A leucine on an exposed loop of the target, a YD repeat-containing protein from Pseudomonadota, served the starting nanobody twice: it packed against CDR1 and lent its backbone to hydrogen bonds with CDR3. Every structure and every effect on binding described here was computed, not measured.

Target sequence: MRAMETKASQSLRYFTTYTGVALPFRLVNPIEEAELANRNTFIRASFDESGALIAFDKIVYGEIELSHRYAYDENGTLVGAEIVMPEEEPVVLRFDGAAAVSET

Starting nanobody: ELQLVESGGGLVQAGGSLTVSCAASGRAFRVLPMGWSRQAPGKERELVAGINPDGDTKYADTVKGRFTISRDNAKNTLYLQMNSLKPEDTAMYYCAALGSNGGRIKPAYWGQGTQVTVSG

Modelled complex:
Amino acid sequence: MRAMETKASQSLRYFTTYTGVALPFRLVNPIEEAELANRNTFIRASFDESGALIAFDKIVYGEIELSHRYAYDENGTLVGAEIVMPEEEPVVLRFDGAAAVSET
Amino acid sequence: ELQLVESGGGLVQAGGSLTVSCAASGRAFRVLPMGWSRQAPGKERELVAGINPDGDTKYADTVKGRFTISRDNAKNTLYLQMNSLKPEDTAMYYCAALGSNGGRIKPAYWGQGTQVTVSG
């Protein structure tokens, strides 16, 4: 019996681009890994088991031009992002809801 | 570190126009989705407009058609042009980087704000 090594909780998915006016960006136009050979630009992404976007890389000519990593709390609320560009220091953002306490 | 300073607020008559600006420090501005929120006394803060690095925009229904958000990545500056102003637009206006939480947009950081007061 062959070992079951196909389980990948962090399996990669691929897309052509992203959109959105807030983080996390929404990735659009999913593509199959086999299609990557014919593309100079694509998005490589990972999701957790609940379907939340954990991270993506924008790949251009085989190099990472932009990376995002997202952190979520136990309720699935975005609380942080790390953004990396080549030759730049990482940018770390916090989105804690305390900032929106205009409530009562 | 990203630091944000709003300016350009003031007193304006209903029906008038005003532009507020946000100066950002740091290179991250050009890769972040940015926006304006506002808070009137005794009210919850609300998102007014957002814009991503590629220029895609989103507006609250209450301002759509009257307000225009824009950015100048070379100058690290975010703008909000406000036309056809109403007394209900009176608020402190804040700029911020934008995150999303269950359909609500939350600012990641904001400065001290700039007051817009619409009389009449």

Numbering runs sequentially along each chain rather than by an antibody scheme, and all substitutions were in the binder. The leucine was target L23, and its hydrogen-bonding partners were binder L98 and S100. Elsewhere, CDR1 lay against the target's hydrophobic I83, M85, V91 and L93, while binder R27 and R30 formed salt bridges with target E88. Each variant was built on the best design so far, called the baseline, and compared with it.

N52->H replaced a CDR2 asparagine that hydrogen-bonded to the backbone of target G20 and rested on V21. Judged against the baseline, the variant's predicted hold was neither firmer nor looser. Histidine kept the hydrogen bond and spread over target Y18, T19, G20 and F25, so touching more residues brought no evident benefit. Asparagine stayed.

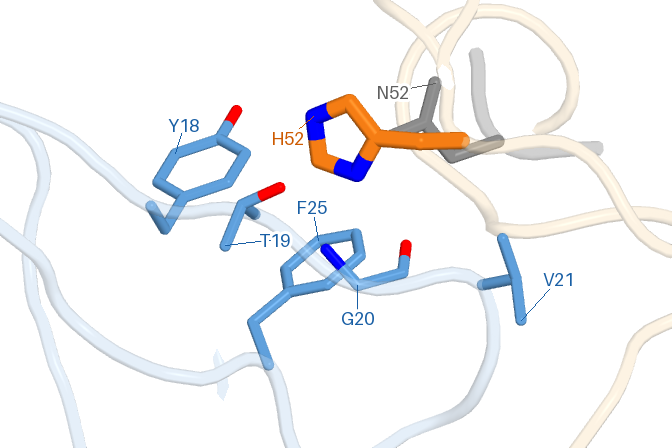
N52->H, with the old side chain in gray, the new one in orange, and target Y18, T19, G20, V21 and F25 in blue. Throughout, dashed lines are the polar contacts of just the one model drawn; the description keeps to bonds found in a majority of the models.

A97->I enlarged a CDR3 alanine that had no consistent contact with the target. Computed affinity stayed level. Isoleucine reached target L93, a chemically suitable partner, but the contact apparently added too little to matter, and the baseline stood.

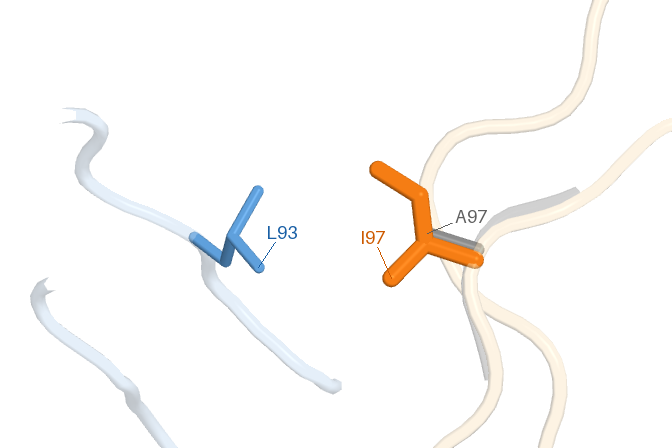
A97->I beside target L93.

K106->G removed a CDR3 lysine that only grazed target F95 and G97. The modelled interface was plausibly more stable, and this variant became the baseline. Glycine lightly brushed target A98, A99 and A100, while binder L98 gained packing against target V21. Shedding a long, charged side chain with little to do may have let the loop settle more comfortably.

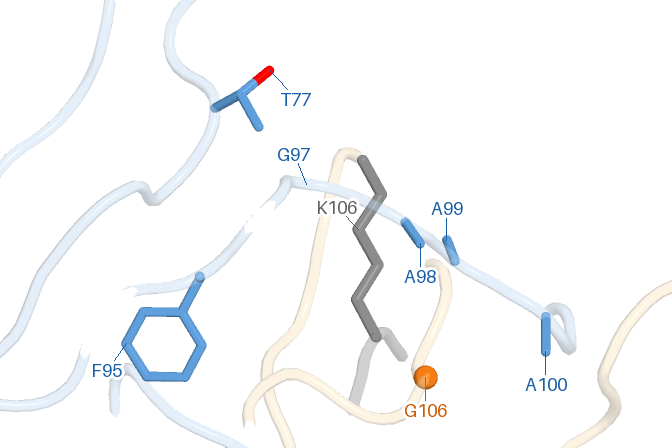
K106->G near target T77, F95 and G97 through A100.

G50->Q put a long polar side chain on a CDR2 glycine that just reached target V21. The predicted hold was far looser, and the substitution was dropped. The binder could not be placed with confidence, leaving no new contacts to interpret. Lack of room for glutamine is one possible cause.

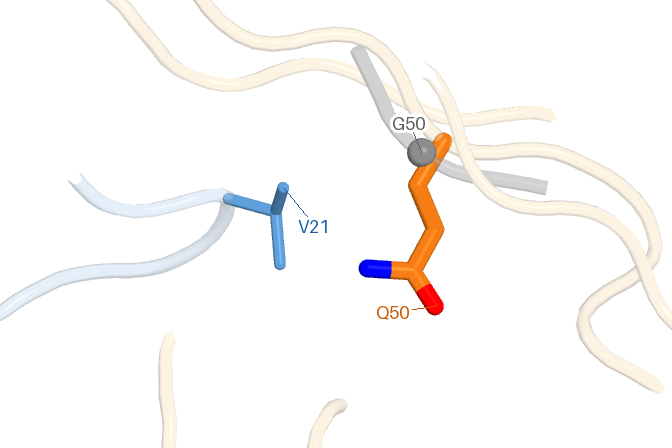
G50->Q with target V21.

A28->V added two methyl groups to a CDR1 alanine that packed against target V91. Predicted affinity fell, so alanine remained. Valine touched both V91 and I83 of the target, and binder W110 picked up target A99. These contacts do not explain the loss, although a branched side chain might have strained the loop.

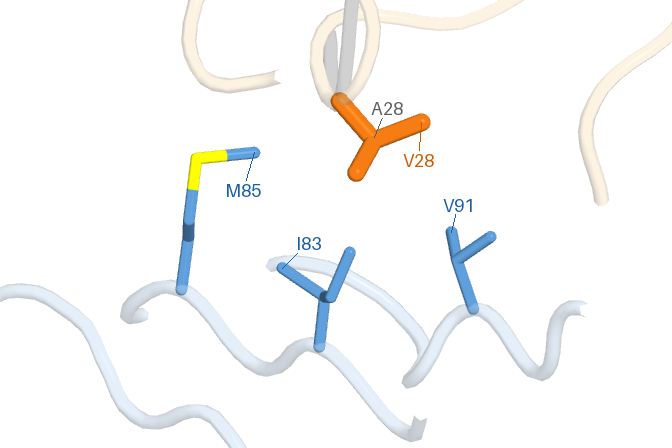
A28->V among target I83, M85 and V91.

A108->F placed an aromatic ring where a CDR3 alanine met target F95. The modelled interface was plausibly far more stable, and F108 joined G106 in the baseline. The ring packed against target L23, F95 and A100, probably filling hydrophobic space that a methyl group had left open. The binder also shifted, and its R27 traded the salt bridge with target E88 for packing against E89 and hydrogen bonds to the backbone of E89 and P90. Some of the gain may therefore have arisen away from the ring.

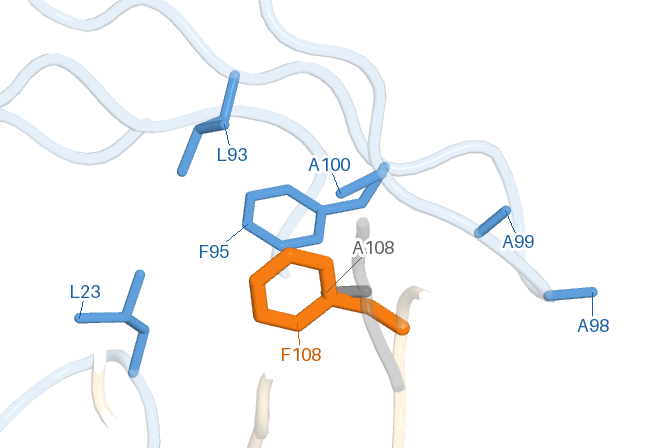
A108->F with target L23, L93, F95 and A98 through A100.

T57->V exchanged a hydroxyl for a methyl on a CDR2 threonine at the fringe of target V21. The computed hold was about the same, and threonine was retained. Valine stayed equally peripheral, which may be why polarity mattered little here, although binder F108 lost its contact with target L23.

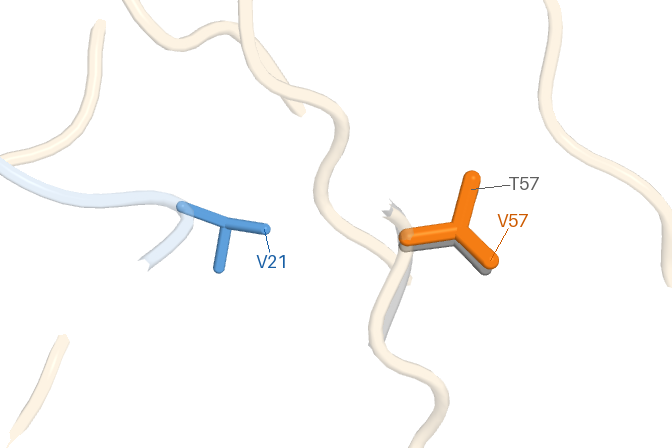
T57->V near target V21.

R27->K kept the charge of the CDR1 arginine that now bonded to the backbone of target E89 and P90. Predicted affinity stayed level, leaving the baseline unchanged. Lysine merely skimmed target E89 and V91, suggesting that the arginine's hydrogen bonds were worth little on balance, as is common where water competes for them.

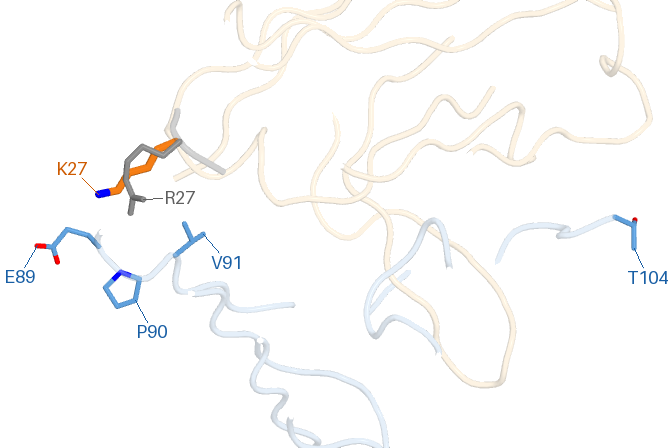
R27->K with target E89, P90, V91 and T104.

N52->D put a negative charge in place of the asparagine that bonded to the backbone of target G20 and, in this baseline, lay against F25. The modelled interface was plausibly far less stable, and the variant was discarded. Aspartate made only glancing contact with target G20 and V21. Asparagine and the tolerated histidine can both donate a hydrogen bond to a backbone carbonyl, whereas charged aspartate cannot, so this position probably needed a donor.

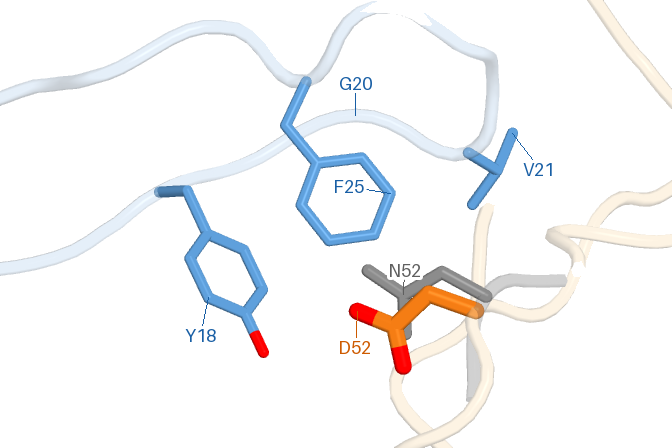
N52->D with target Y18, G20, V21 and F25.

F108->G stripped away the ring lying against target L23, F95 and A100. The predicted hold was far looser, so phenylalanine stayed. Glycine made no lasting contact, and the binder shifted, its R27 leaving target E89 and P90 for E88. Together with the earlier alanine comparison, this suggested that hydrophobic bulk at 108 helped seat the whole binder.

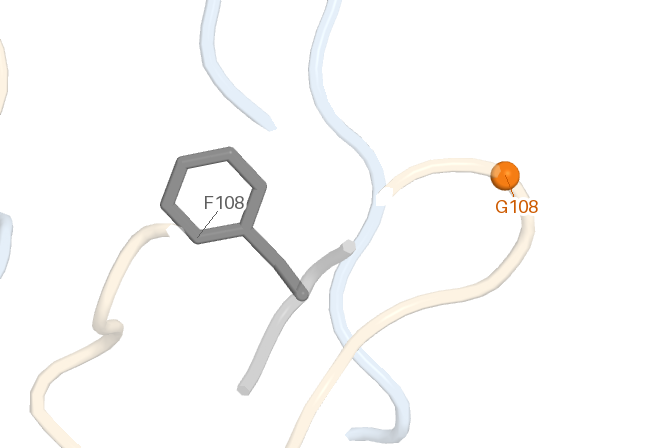
F108->G, with the old binder laid onto the new pose and no target residue close enough to draw.

D54->T altered a CDR2 aspartate that both hydrogen-bonded to and packed against target Y18. Computed affinity fell, and the substitution was not kept. Threonine preserved the packing but not the bond, and binder R27 lost its bond to target P90. A carboxylate was probably the better partner for the tyrosine hydroxyl.

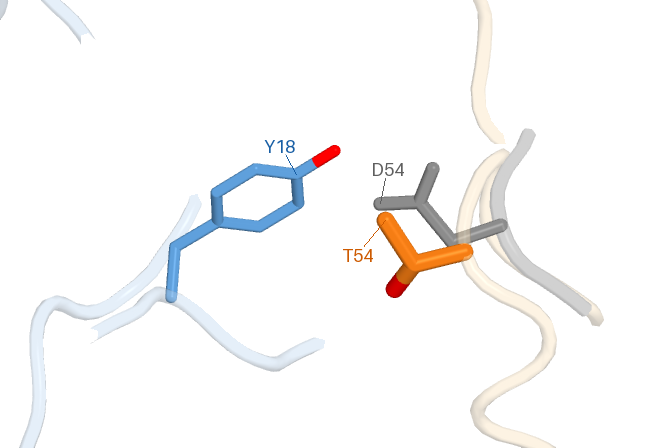
D54->T beside target Y18.

P33->K replaced the CDR1 proline nestled against target V21, A22, L23 and F25. The modelled interface was plausibly much less stable, and proline remained. No reliable binding arrangement emerged, but a long, charged side chain would be expected to suit this nonpolar loop poorly.

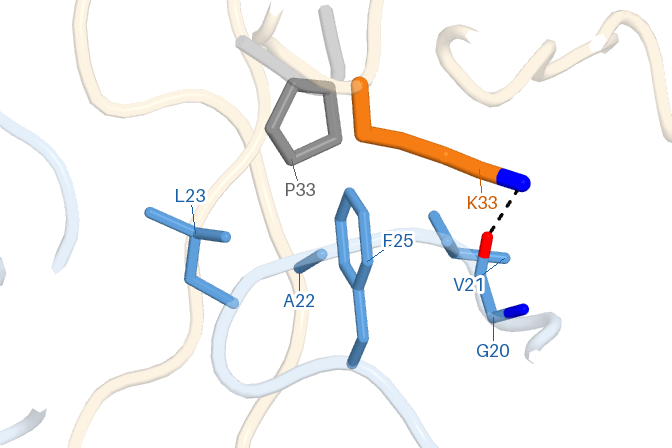
P33->K with target G20 through L23 and F25.

P33->Y offered an aromatic ring to the same four target residues that the proline touched. The predicted hold was far looser, and the baseline stood. Again the binder's placement was uncertain. Since lysine and tyrosine both failed, charge alone seemed an unlikely explanation, and proline's compact shape or rigid backbone probably mattered.

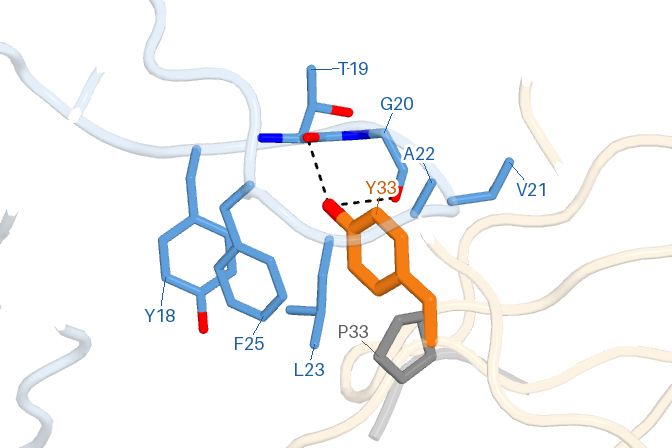
P33->Y with target Y18 through L23 and F25.

K58->E reversed the charge of a CDR2 lysine that leaned on target V21. Predicted affinity stayed level, and lysine was kept. Glutamate maintained that packing and added a salt bridge to target R26, whose attraction may have been offset by the cost of drawing both charges out of water.

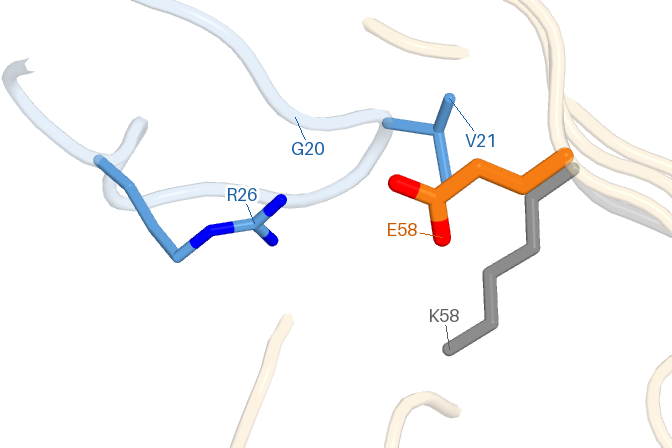
K58->E with target G20, V21 and R26.

R27->F put a nonpolar ring in place of the arginine that engaged target E89 and P90. The modelled interface was plausibly less stable, so arginine stayed. Phenylalanine lost the hydrogen bonds and turned to target L93, while binder V31, P53 and F108 all gained packing. Because lysine had given up the same bonds without penalty, positive charge or flexibility near the target's glutamates was the likelier need.

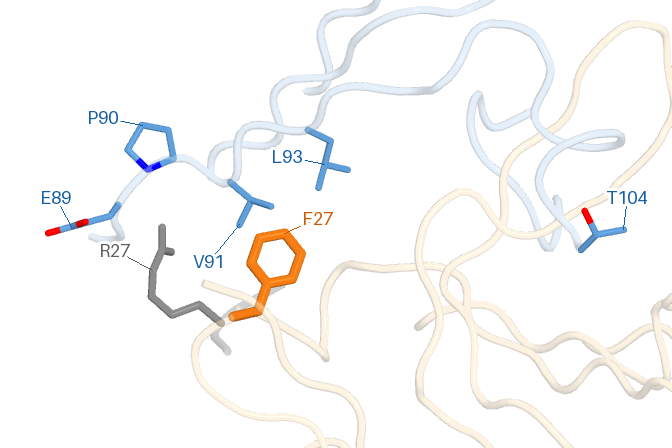
R27->F with target E89, P90, V91, L93 and T104.

L32->W enlarged a CDR1 leucine resting on target L93. The computed hold was looser, and the variant was set aside. Tryptophan reached target L23, L93 and F95, but binder F108 lost L23 and met target L78 instead. The two rings may have competed for the same space.

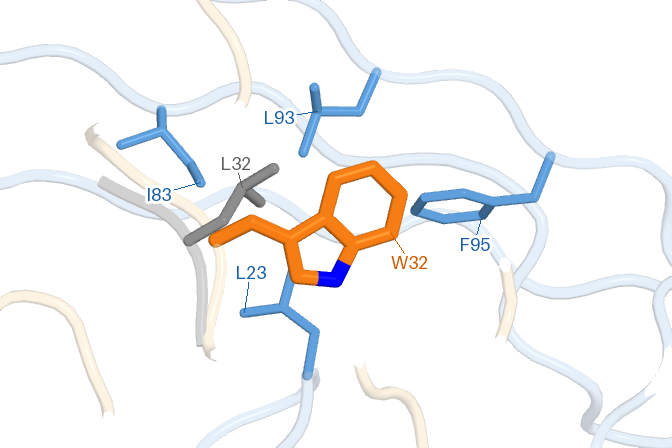
L32->W among target L23, I83, L93 and F95.

G99->L gave a side chain to a CDR3 glycine in faint contact with target A22 and L23. Predicted affinity rose, and the substitution entered the baseline. Leucine packed against target F95. Binder F108 and Y109 gained contact with target L93 as binder L32 lost it, and binder V31 met target M85. The new leucine probably extended the hydrophobic cluster without displacing F108 from target L23.

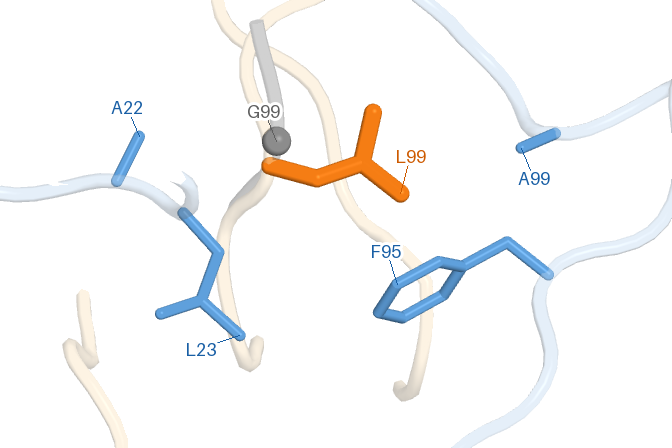
G99->L with target A22, L23, F95 and A99.

D54->E lengthened the aspartate bonded to target Y18 by one methylene. The modelled interface was plausibly as stable as before, and aspartate remained. Glutamate kept both the bond and the packing, and added a salt bridge to the target's own K58. Set beside the threonine result, this suggested that the carboxylate mattered more than its exact reach.

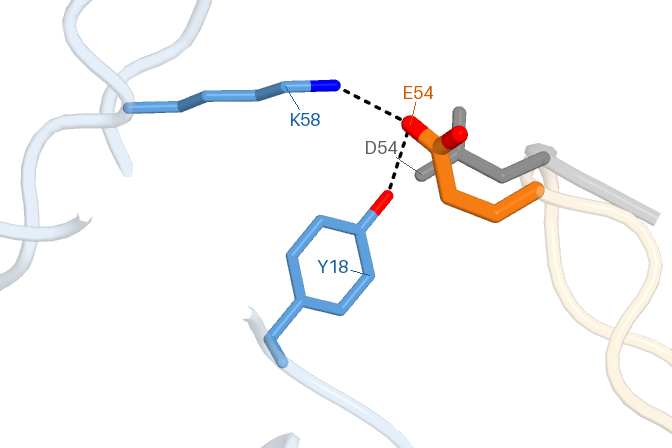
D54->E with target Y18 and K58.

The best design overall carried G99->L/K106->G/A108->F, all in CDR3. It was predicted to bind far better than the starting nanobody, with a confidently modelled interface.

Final nanobody: ELQLVESGGGLVQAGGSLTVSCAASGRAFRVLPMGWSRQAPGKERELVAGINPDGDTKYADTVKGRFTISRDNAKNTLYLQMNSLKPEDTAMYYCAALLSNGGRIGPFYWGQGTQVTVSG

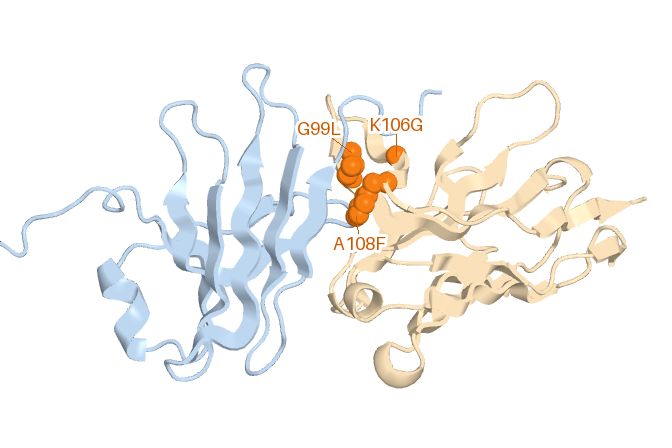
The final complex, with the target in pale blue, the binder in pale orange, and side chains that differ from the start as orange spheres.

Against this target, the predictions favored a binder that covered the hydrophobic surface of L23, L93 and F95 from CDR3, with phenylalanine at 108, leucine at 99 and glycine rather than lysine at 106. Along the target stretch from Y18 to F25, they favored a compact proline at binder position 33, a hydrogen-bond donor at 52, a carboxylate at 54 and glycine at 50. Arginine or lysine suited binder position 27, and 57 and 58 tolerated the changes tried. The final model also included backbone bonds from binder L98 and S100 to target L23 and from binder I105 to target S102, packing of binder V31 against target I83, M85 and V91, and a salt bridge from binder R30 to target E88, though none of those binder positions was varied.

The predictions argued against long or bulky side chains at binder positions 33 and 50, aspartate at 52, threonine at 54 and removal of the ring at 108. They also disfavored the larger hydrophobic residues tried at 28 and 32 and phenylalanine at 27, despite the new contacts these made. Added bulk was favored where CDR3 faced target F95, and disfavored wherever it was tried in CDR1.